# A nanobody against a ribosome hibernation promoting factor

The target was a ribosome hibernation promoting factor from the Bacteroidota/Chlorobiota group, a member of a family that helps bacteria keep idle ribosomes in an inactive state.

Target sequence: MIKINITSRHFKAHETLQDYIKNEIETLSKYHEEILHADVILSYEKAVNSIKSCEINIKLRDKLIAASESSDDYHKSIDKAIDKIETQLLKYKSKNKKEKNNIKKEIIKTI

The binder was a nanobody, numbered here sequentially along its chain and not by an antibody scheme.

Starting sequence: QVQLVESGGGLVQAEGSLRLSCLVSGDISSFASMGWYRQAPGKQREFVARITWNDNTQYADSVRGRFTISKDNSKKTLYLQMGSLQPEDTAVYYCRLRQGRTYWGQGTQVTVSS

In silico complex, binder last:
Amino acid sequence: MIKINITSRHFKAHETLQDYIKNEIETLSKYHEEILHADVILSYEKAVNSIKSCEINIKLRDKLIAASESSDDYHKSIDKAIDKIETQLLKYKSKNKKEKNNIKKEIIKTI
Amino acid sequence: QVQLVESGGGLVQAEGSLRLSCLVSGDISSFASMGWYRQAPGKQREFVARITWNDNTQYADSVRGRFTISKDNSKKTLYLQMGSLQPEDTAVYYCRLRQGRTYWGQGTQVTVSS
């Protein structure tokens, strides 16, 4: 279970929107077992034709993964930000697997 | 490359039921998040329901208690069982899957007559 903190700047996010964010972030555990915490910032610009933004910061043991997206709708911005986070997690997972295999190959050569 | 094909839409009378299907060209167990959205004429697309890879579900307030999302990994299909349909449920319904990126279907029309 990921520790998730949601901050809404200058407005109150409805519980349904907060639950949407929490449930989508929890799905990231499929790709990485040690997500330490997630910080989500919701904001907006303009009262008319509002630009609705979502920033997500995911803390891993040795890395911070971040993304920010804006659109005319919070669900869209959240979805886009999570897409970017998931892409980074997949790249991070692939890089760690390659480094593990290289270390094993180095050890075998020494023996 | 992932392909999504929605089906099961149509015309139904109020209080009726429909089951939407989203057939996926790949293994749906590989996706972290799977869901349904809808868009009525002149309105923004809105969230309806989602299910996660580990079977957690969430529903929009407007459909909770009437709609049920499910998946069948062996049939590579995401479902939306819609009950107690009302005219305000009239929309194009889209399936959405996420794995590193989001995939959208082309949509299926649901029309609920009074």
């Amino acid at each position: 279970m990921i520790k998730i903190n949601i901050t809404s700047r200058h407005f109150k996010a409805h519980e349904t929107l907060q639950d949407y964010i929490k449930n989508e972030i929890e799905t990231l555990s499929k790709y990485h077992e040690e997500i330490l915490h997630a910080d989500v910032i919701l904001s907006y610009e303009k009262a008319v034709n509002s630009i609705k933004s979502c920033e997500i910061n995911i803390k891993l043991r040795d890395k911070l993964i971040a993304a920010s997206e804006s659109s005319d709708d919070y669900h869209k911005s959240i979805d886009k930000a999570i897409d970017k986070i998931e892409t980074q997690l997949l790249k991070y997972k692939s890089k760690n697997k390659k480094e593990k295999n290289n270390i094993k190959k180095e050890i075998i050569k020494t023996i | 490359q992932v392909q999504l094909v929605e089906s099961g839409g149509g015309l139904v009378q109020a209080e009726g039921s429909l089951r939407l299907s989203c057939l996926v060209s790949g293994d749906i167990s590989s996706f972290a998040s799977m869901g349904w959205y809808r868009q009525a004429p002149g309105k923004q697309r809105e969230f309806v329901a989602r299910i996660t890879w580990n079977d957690n579900t969430q529903y929009a307030d407007s459909v909770r208690g009437r709609f049920t999302i499910s998946k069948d990994n062996s049939k590579k299909t995401l479902y939306l069982q819609m009950g107690s349909l009302q005219p305000e449920d009239t929309a194009v319904y889209y399936c959405r899957l996420r794995q590193g990126r989001t995939y959208w279907g082309q949509g299926t029309q649901v029309t609920v007559s009074s």

The site was mostly helical and drew on two stretches of the target, Thr16 to Tyr31 and Asp72 to Leu90. It mixed acidic residues, such as Glu24, Asp79, Asp83 and Glu86, with aromatic and aliphatic ones, such as Tyr20, Tyr31 and Leu90. All structures and binding outcomes described here were computed, and none was tested by experiment. Each mutant was made from the running best, initially the starting design, and compared with it.

## CDR3 and the acidic patch

The first mutant was Arg98Tyr. The binder's Arg98 formed salt bridges with the target's Glu24 and Glu86, hydrogen-bonded to Thr27, and lay against Ile82 and Glu86. Computed binding fell sharply, and the starting design was kept. The mutant could not be placed reliably on the target. Tyrosine has no positive charge to offer the glutamates, which probably cost a link between the two stretches of the site.

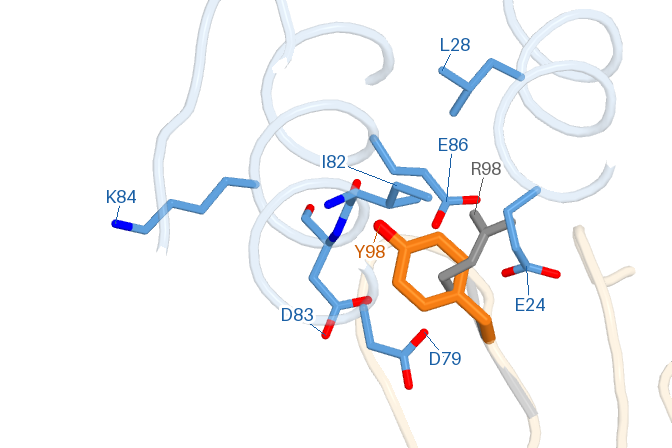
Arg98Tyr laid onto the earlier pose near the target's Glu24, Ile82 and Glu86, with the old side chain gray, the new one orange and target residues blue. Each close-up shows one of several predicted models, with close polar atoms joined by dashes; the text goes by what most predictions agree on, which may be fewer bonds.

## CDR2 along the Thr16 to Lys30 stretch

Trp53Tyr replaced a large binder ring that rested on the target's Lys30. This mutant was expected to be a much stronger binder and became the running best. Tyr53 lay against Thr27 as well as Lys30. Nearby, the binder's Asn56 gained a hydrogen bond to Asn23, and Arg50 shifted its packing from Asn23 to Tyr20, although Arg96 lost its salt bridge to Glu24. The smaller ring may have let the whole loop settle more comfortably against the helix.

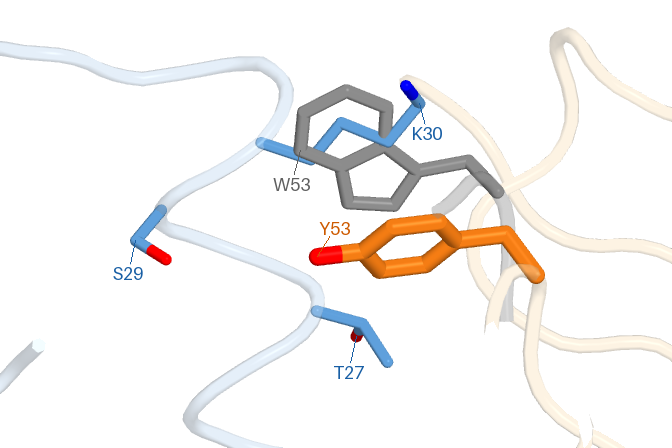
Trp53Tyr beside the target's Thr27, Ser29 and Lys30.

Gln58Asn shortened a side chain that, in the new running best, touched the target's Tyr20 and hydrogen-bonded to the backbone of Thr16. Computed binding went up, and the mutation was carried forward. Asn58 kept the Tyr20 contact without the Thr16 bond. Elsewhere, the binder's Ser29 gained a backbone hydrogen bond to Lys30, while Asn56 lost its bond to Asn23. These exchanges did not clearly explain the gain, though the shorter amide may have fitted better beside Tyr20.

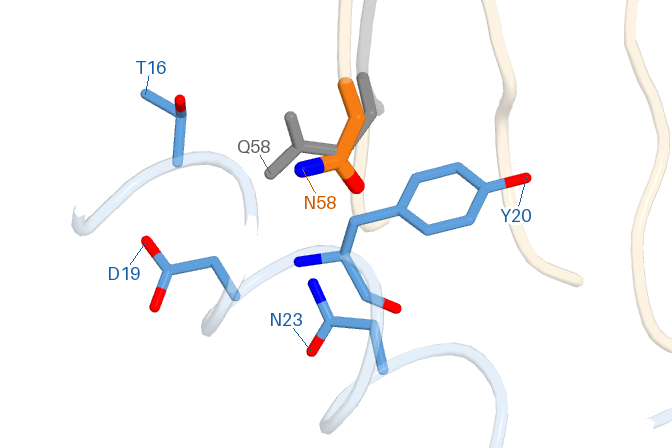
Gln58Asn with the target's Thr16, Asp19, Tyr20 and Asn23.

Tyr53Phe removed the hydroxyl from the binder ring lying on the target's Thr27 and Lys30. Predicted binding was essentially unchanged, so Tyr53 stayed. Phenylalanine covered the same residues, and the binder's Arg50 picked up a hydrogen bond to the backbone of Tyr20. The ring, more than its hydroxyl, appeared to do the work here.

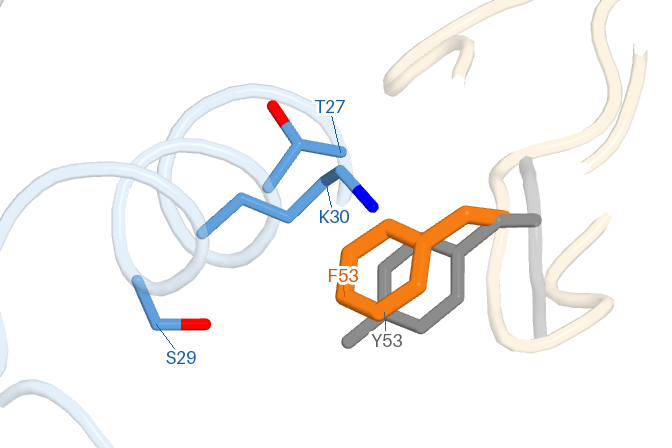
Tyr53Phe next to the target's Thr27, Ser29 and Lys30.

In Thr52Asp, a negative charge replaced a binder threonine that sat against the target's Asn23 and Thr27. The result was expected to be a far weaker binder and was set aside. Asp52 only grazed those residues, and the backbone hydrogen bonds from CDR1 to the target's Lys30 and Tyr31 were lost. A carboxylate is costly to shield from water, and the target's nearby Glu24 may have repelled it as well.

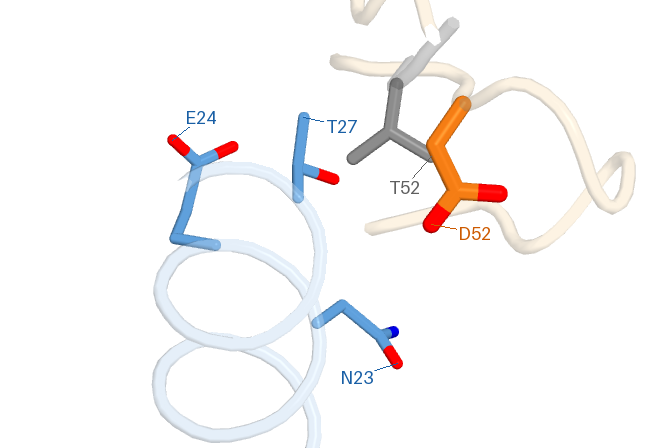
Thr52Asp facing the target's Asn23, Glu24 and Thr27.

## CDR1 beside the target's Tyr31

Phe31Leu changed a binder residue that made only glancing contact with the target's Tyr31. Computed binding dropped steeply, and Phe31 was retained. No dependable bound structure emerged. So faint a contact could hardly explain the loss, but the phenylalanine may have supported the shape of CDR1 from within.

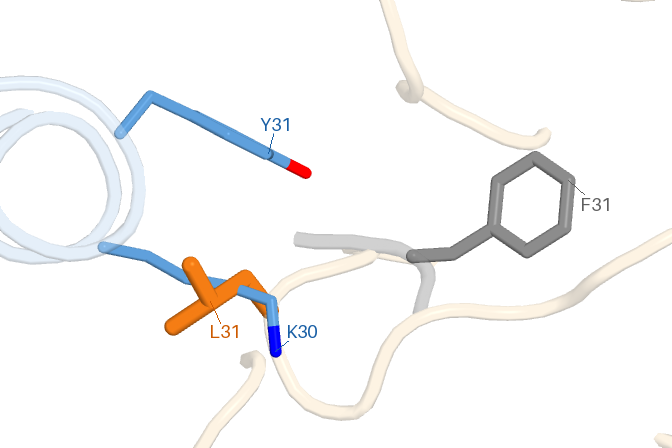
Phe31Leu laid onto the earlier pose near the target's Lys30 and Tyr31.

Ala32Gly removed a binder methyl group that just brushed the target's Thr27 and Tyr31. The mutant was predicted to bind much more weakly and was dropped. Gly32 was equally marginal as a contact, but its neighbors rearranged: the binder's Ser29 and Ser30 lost their backbone hydrogen bonds to the target, while the Ser30 side chain and Phe31 backbone bonded to Tyr31. Glycine allows more backbone conformations than other residues and may have loosened the loop.

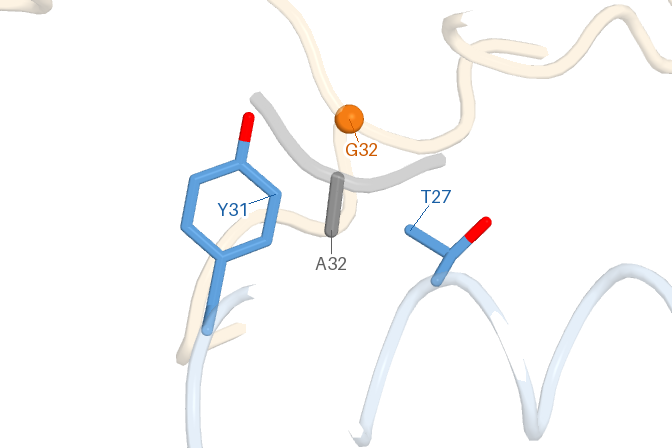
Ala32Gly with the target's Thr27 and Tyr31.

## CDR2 near Tyr20 and Asn23

Asn58Met put a longer, nonpolar chain where the binder's asparagine met the target's Tyr20. Computed binding went down a long way, and Asn58 remained. The complex had no trustworthy arrangement from which to read contacts. Methionine often packs well on aromatic rings, but here it may have suited the polar surroundings poorly.

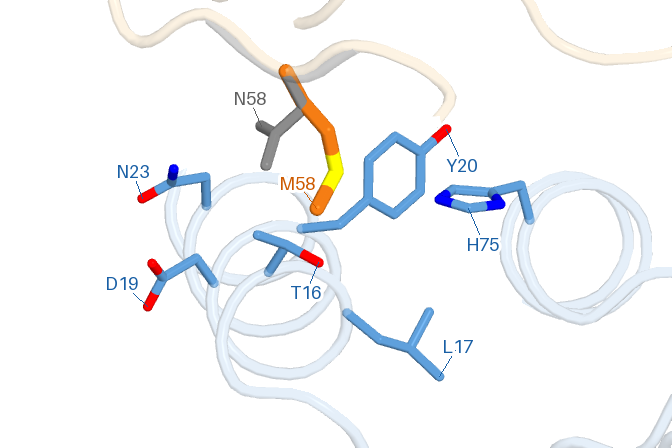
Asn58Met laid onto the earlier pose among the target's Thr16, Asp19, Tyr20, Asn23 and His75.

Asn58Phe placed an aromatic ring at the same contact with the target's Tyr20. It was expected to be a much weaker binder, leaving the running best as it was. Phe58 reached both Tyr20 and Asp19, while the binder's framework residue Arg45 lost its backbone hydrogen bond to Lys76. The added contact probably did not pay for the extra bulk or for setting a nonpolar ring against an aspartate.

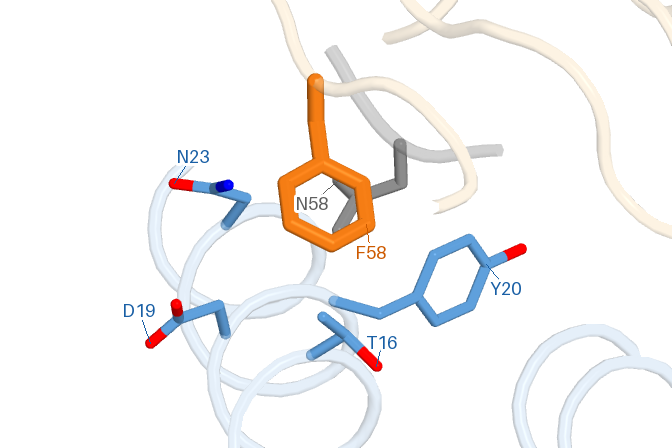
Asn58Phe beside the target's Thr16, Asp19, Tyr20 and Asn23.

Asn56Ser trimmed a binder side chain resting on the target's Asn23. Computed binding held about level, and the mutation was not adopted. Ser56 touched Asn23 too, suggesting that either small polar residue could serve.

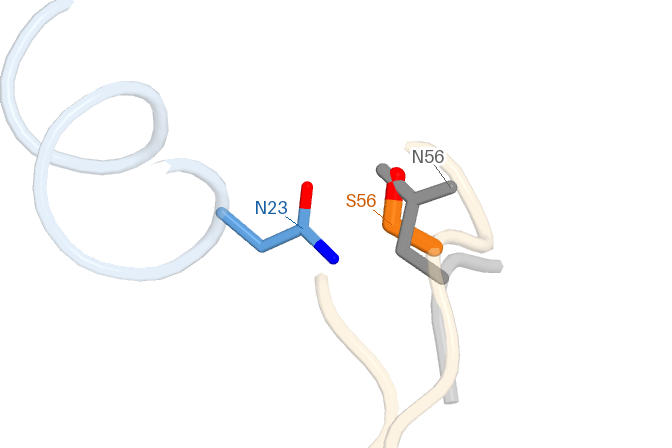
Asn56Ser against the target's Asn23.

## CDR3 between the helices

Arg98Tyr was tried again, now in the design carrying Tyr53 and Asn58. The binder's arginine still bridged the target's Glu24 and Glu86, hydrogen-bonded to Thr27 and touched Ile82. Predicted binding was again far weaker, and Arg98 was kept. As before, no reliable complex was obtained. The changes in CDR2 had apparently not relieved the need for this charged link.

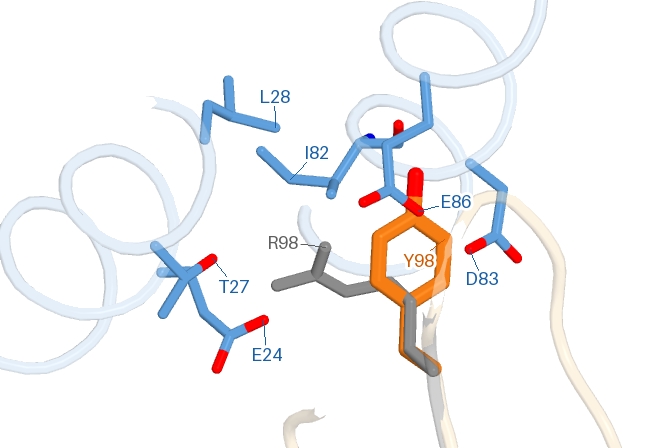
Arg98Tyr laid onto the earlier pose among the target's Glu24, Thr27, Ile82 and Glu86.

Gly100Ala added a methyl group to a binder residue whose backbone hydrogen-bonded to the target's Glu86. There was no appreciable change in computed binding, so the running best kept its glycine. Ala100 touched Leu90 but no longer made the Glu86 bond. The small hydrophobic gain may have roughly offset the polar loss.

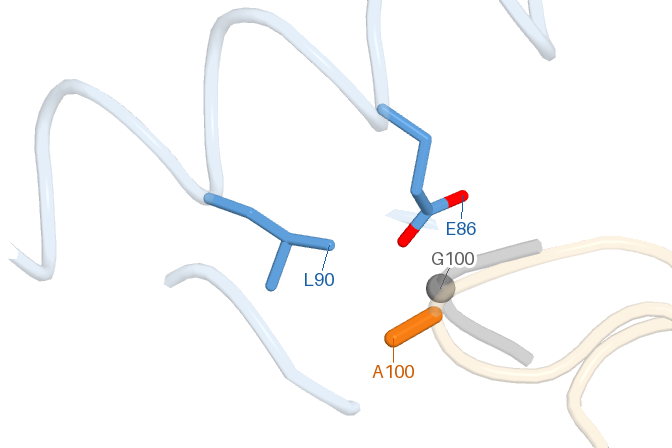
Gly100Ala near the target's Glu86 and Leu90.

## The Tyr20 edge

Asn58Leu exchanged the binder amide on the target's Tyr20 for a nonpolar group of similar size. Computed binding fell heavily, and the mutant was discarded. Its position on the target was too uncertain to interpret. Taken with methionine and phenylalanine, leucine suggested that size alone was not the difficulty and that this position favored a polar side chain.

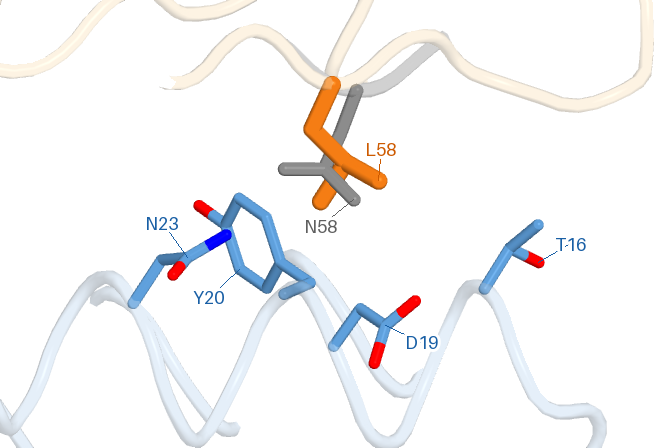
Asn58Leu with the target's Thr16, Asp19, Tyr20 and Asn23.

## Around the target's Tyr31 and Leu90

Ala32Tyr greatly enlarged the binder residue that skimmed the target's Thr27 and Tyr31. The mutant was expected to bind about as well as the running best, and Ala32 stayed. Tyr32 packed against the target's Lys30 and Tyr31, and the binder's Gly100 gained a backbone hydrogen bond to Tyr31. However, the backbone bonds made by the binder's Ser29 and Ser30 disappeared. The position evidently had room for a ring, but the new contacts seemed only to replace old ones.

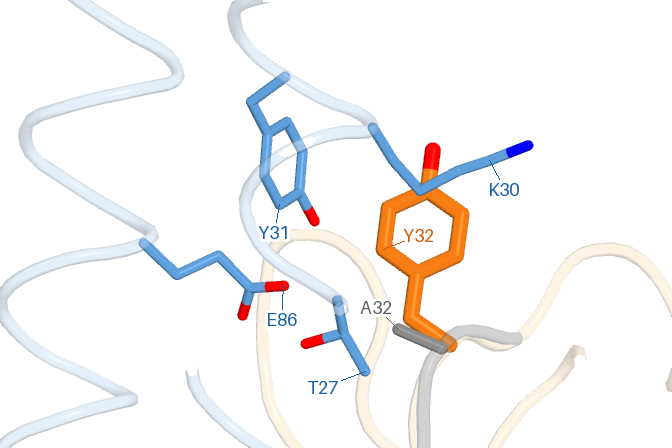
Ala32Tyr among the target's Thr27, Lys30, Tyr31 and Glu86.

Gly100Lys introduced a long, positively charged side chain where the binder's backbone bonded to the target's Glu86. Computed binding rose, and this mutant became the running best. Lys100 lay against the target's Tyr31 and Leu90, while the Glu86 bond and the contact from the binder's Gln99 to Tyr31 were lost. Lysine's hydrocarbon stem probably spanned a surface that alanine could only partly reach. Its charge may also have suited the acidic neighborhood, although it formed no salt bridge.

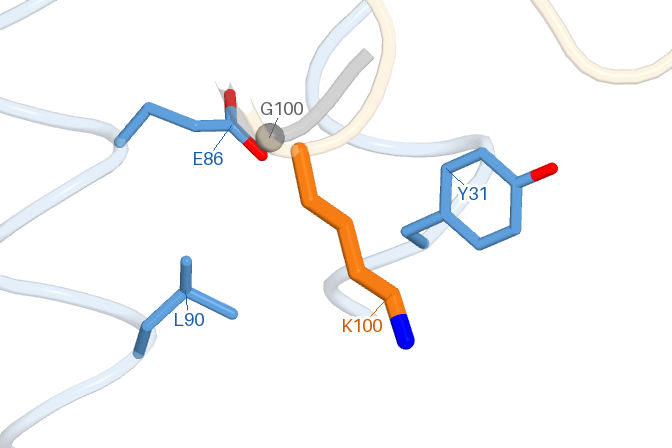
Gly100Lys beside the target's Tyr31, Glu86 and Leu90.

## CDR1 and CDR2 around Glu24 and Thr27

Tyr53Asn swapped the binder ring on the target's Thr27 and Lys30 for a short amide. A much weaker binder was predicted, and Tyr53 was retained. Asn53 made no lasting contact with the target. The backbone hydrogen bonds from the binder's Ser29 and Ser30 were also lost, and new polar contacts from Gln44, Arg98 and Thr102 did not compensate. Across the residues tried here, a single aromatic ring seemed the best fit, with tryptophan perhaps too bulky and asparagine too small and polar.

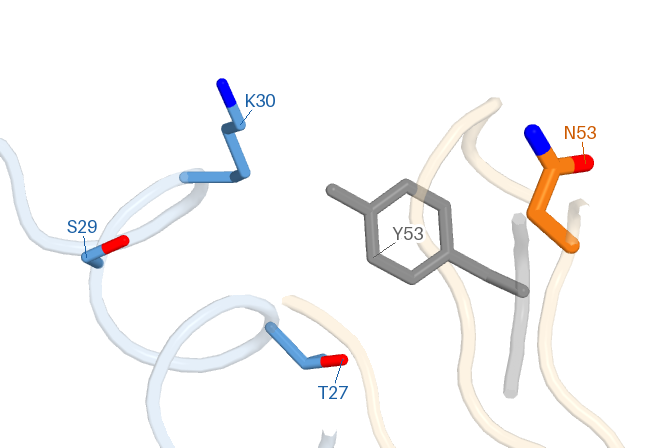
Tyr53Asn opposite the target's Thr27, Ser29 and Lys30.

Ser33Gly removed the binder hydroxyl that hydrogen-bonded to the target's Glu24. Computed binding went down markedly, so the serine stayed. Gly33 had no persistent contact with the target, although the binder's Gln99 regained its contact with Tyr31. The likely cost was the loss of a partner for the Glu24 carboxylate, possibly compounded by a more flexible backbone.

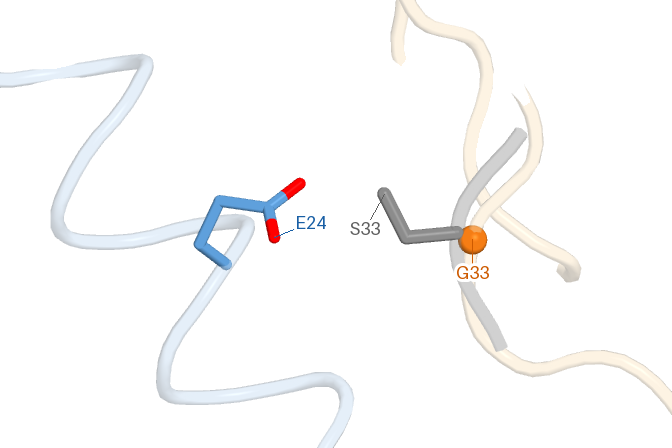
Ser33Gly near the target's Glu24.

Arg50Leu replaced a binder arginine that lay on the target's Tyr20 and Glu24 and formed a salt bridge with the latter. The mutant was expected to be a far weaker binder and was not kept. Leu50 still touched Glu24 but could not balance its charge, and the Tyr20 contact was gone. The binder's Arg96 gained a salt bridge to Glu24 while losing one to Asp83. Recruiting that arginine apparently only moved the shortage of positive charge elsewhere.

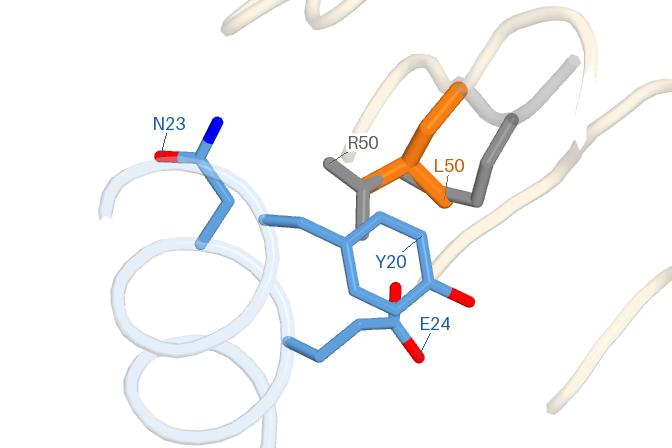
Arg50Leu with the target's Tyr20, Asn23 and Glu24.

## The complex as a whole

The best design overall carried Trp53Tyr, Gln58Asn and Gly100Lys. It was expected to be a much stronger binder than the starting nanobody, and its interface was modelled with confidence.

Final sequence: QVQLVESGGGLVQAEGSLRLSCLVSGDISSFASMGWYRQAPGKQREFVARITYNDNTNYADSVRGRFTISKDNSKKTLYLQMGSLQPEDTAVYYCRLRQKRTYWGQGTQVTVSS

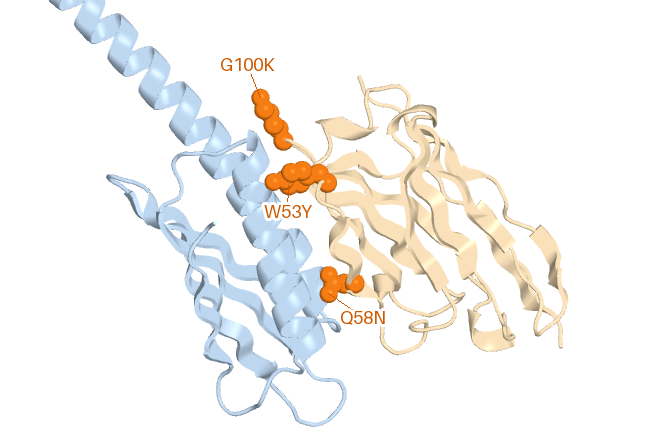
The whole final complex, with the target pale blue, the binder pale orange and the side chains that differ from the start shown as orange spheres.

## What the target wants from a binder

The predictions favored a binder that met the target's acidic center with positive charges and hydrogen-bond donors. The target's Glu24 was the hub, engaged by the binder's Arg50, Arg98 and Ser33, and Arg98 also reached Glu86. The binder's Arg96 paired with Asp79 and Asp83, and its Tyr37, Phe47 and Thr102 added further contacts, though these positions were not mutated.

Around that center, the predictions favored tyrosine or phenylalanine at binder position 53, over the target's Thr27 and Lys30, and threonine at 52. They preferred a short amide at 58, beside Tyr20, and lysine at 100, across Tyr31 and Leu90. Binder position 56 accepted asparagine or serine, and position 32 accepted alanine or tyrosine.

The changes to avoid, by the same predictions, were uncharged replacements for the binder's Arg50 or Arg98, aspartate at 52, asparagine at 53 and hydrophobic residues at 58. In CDR1, leucine at 31 and glycine at 32 or 33 were also disfavored, even though the original residues at 31 and 32 scarcely met the target.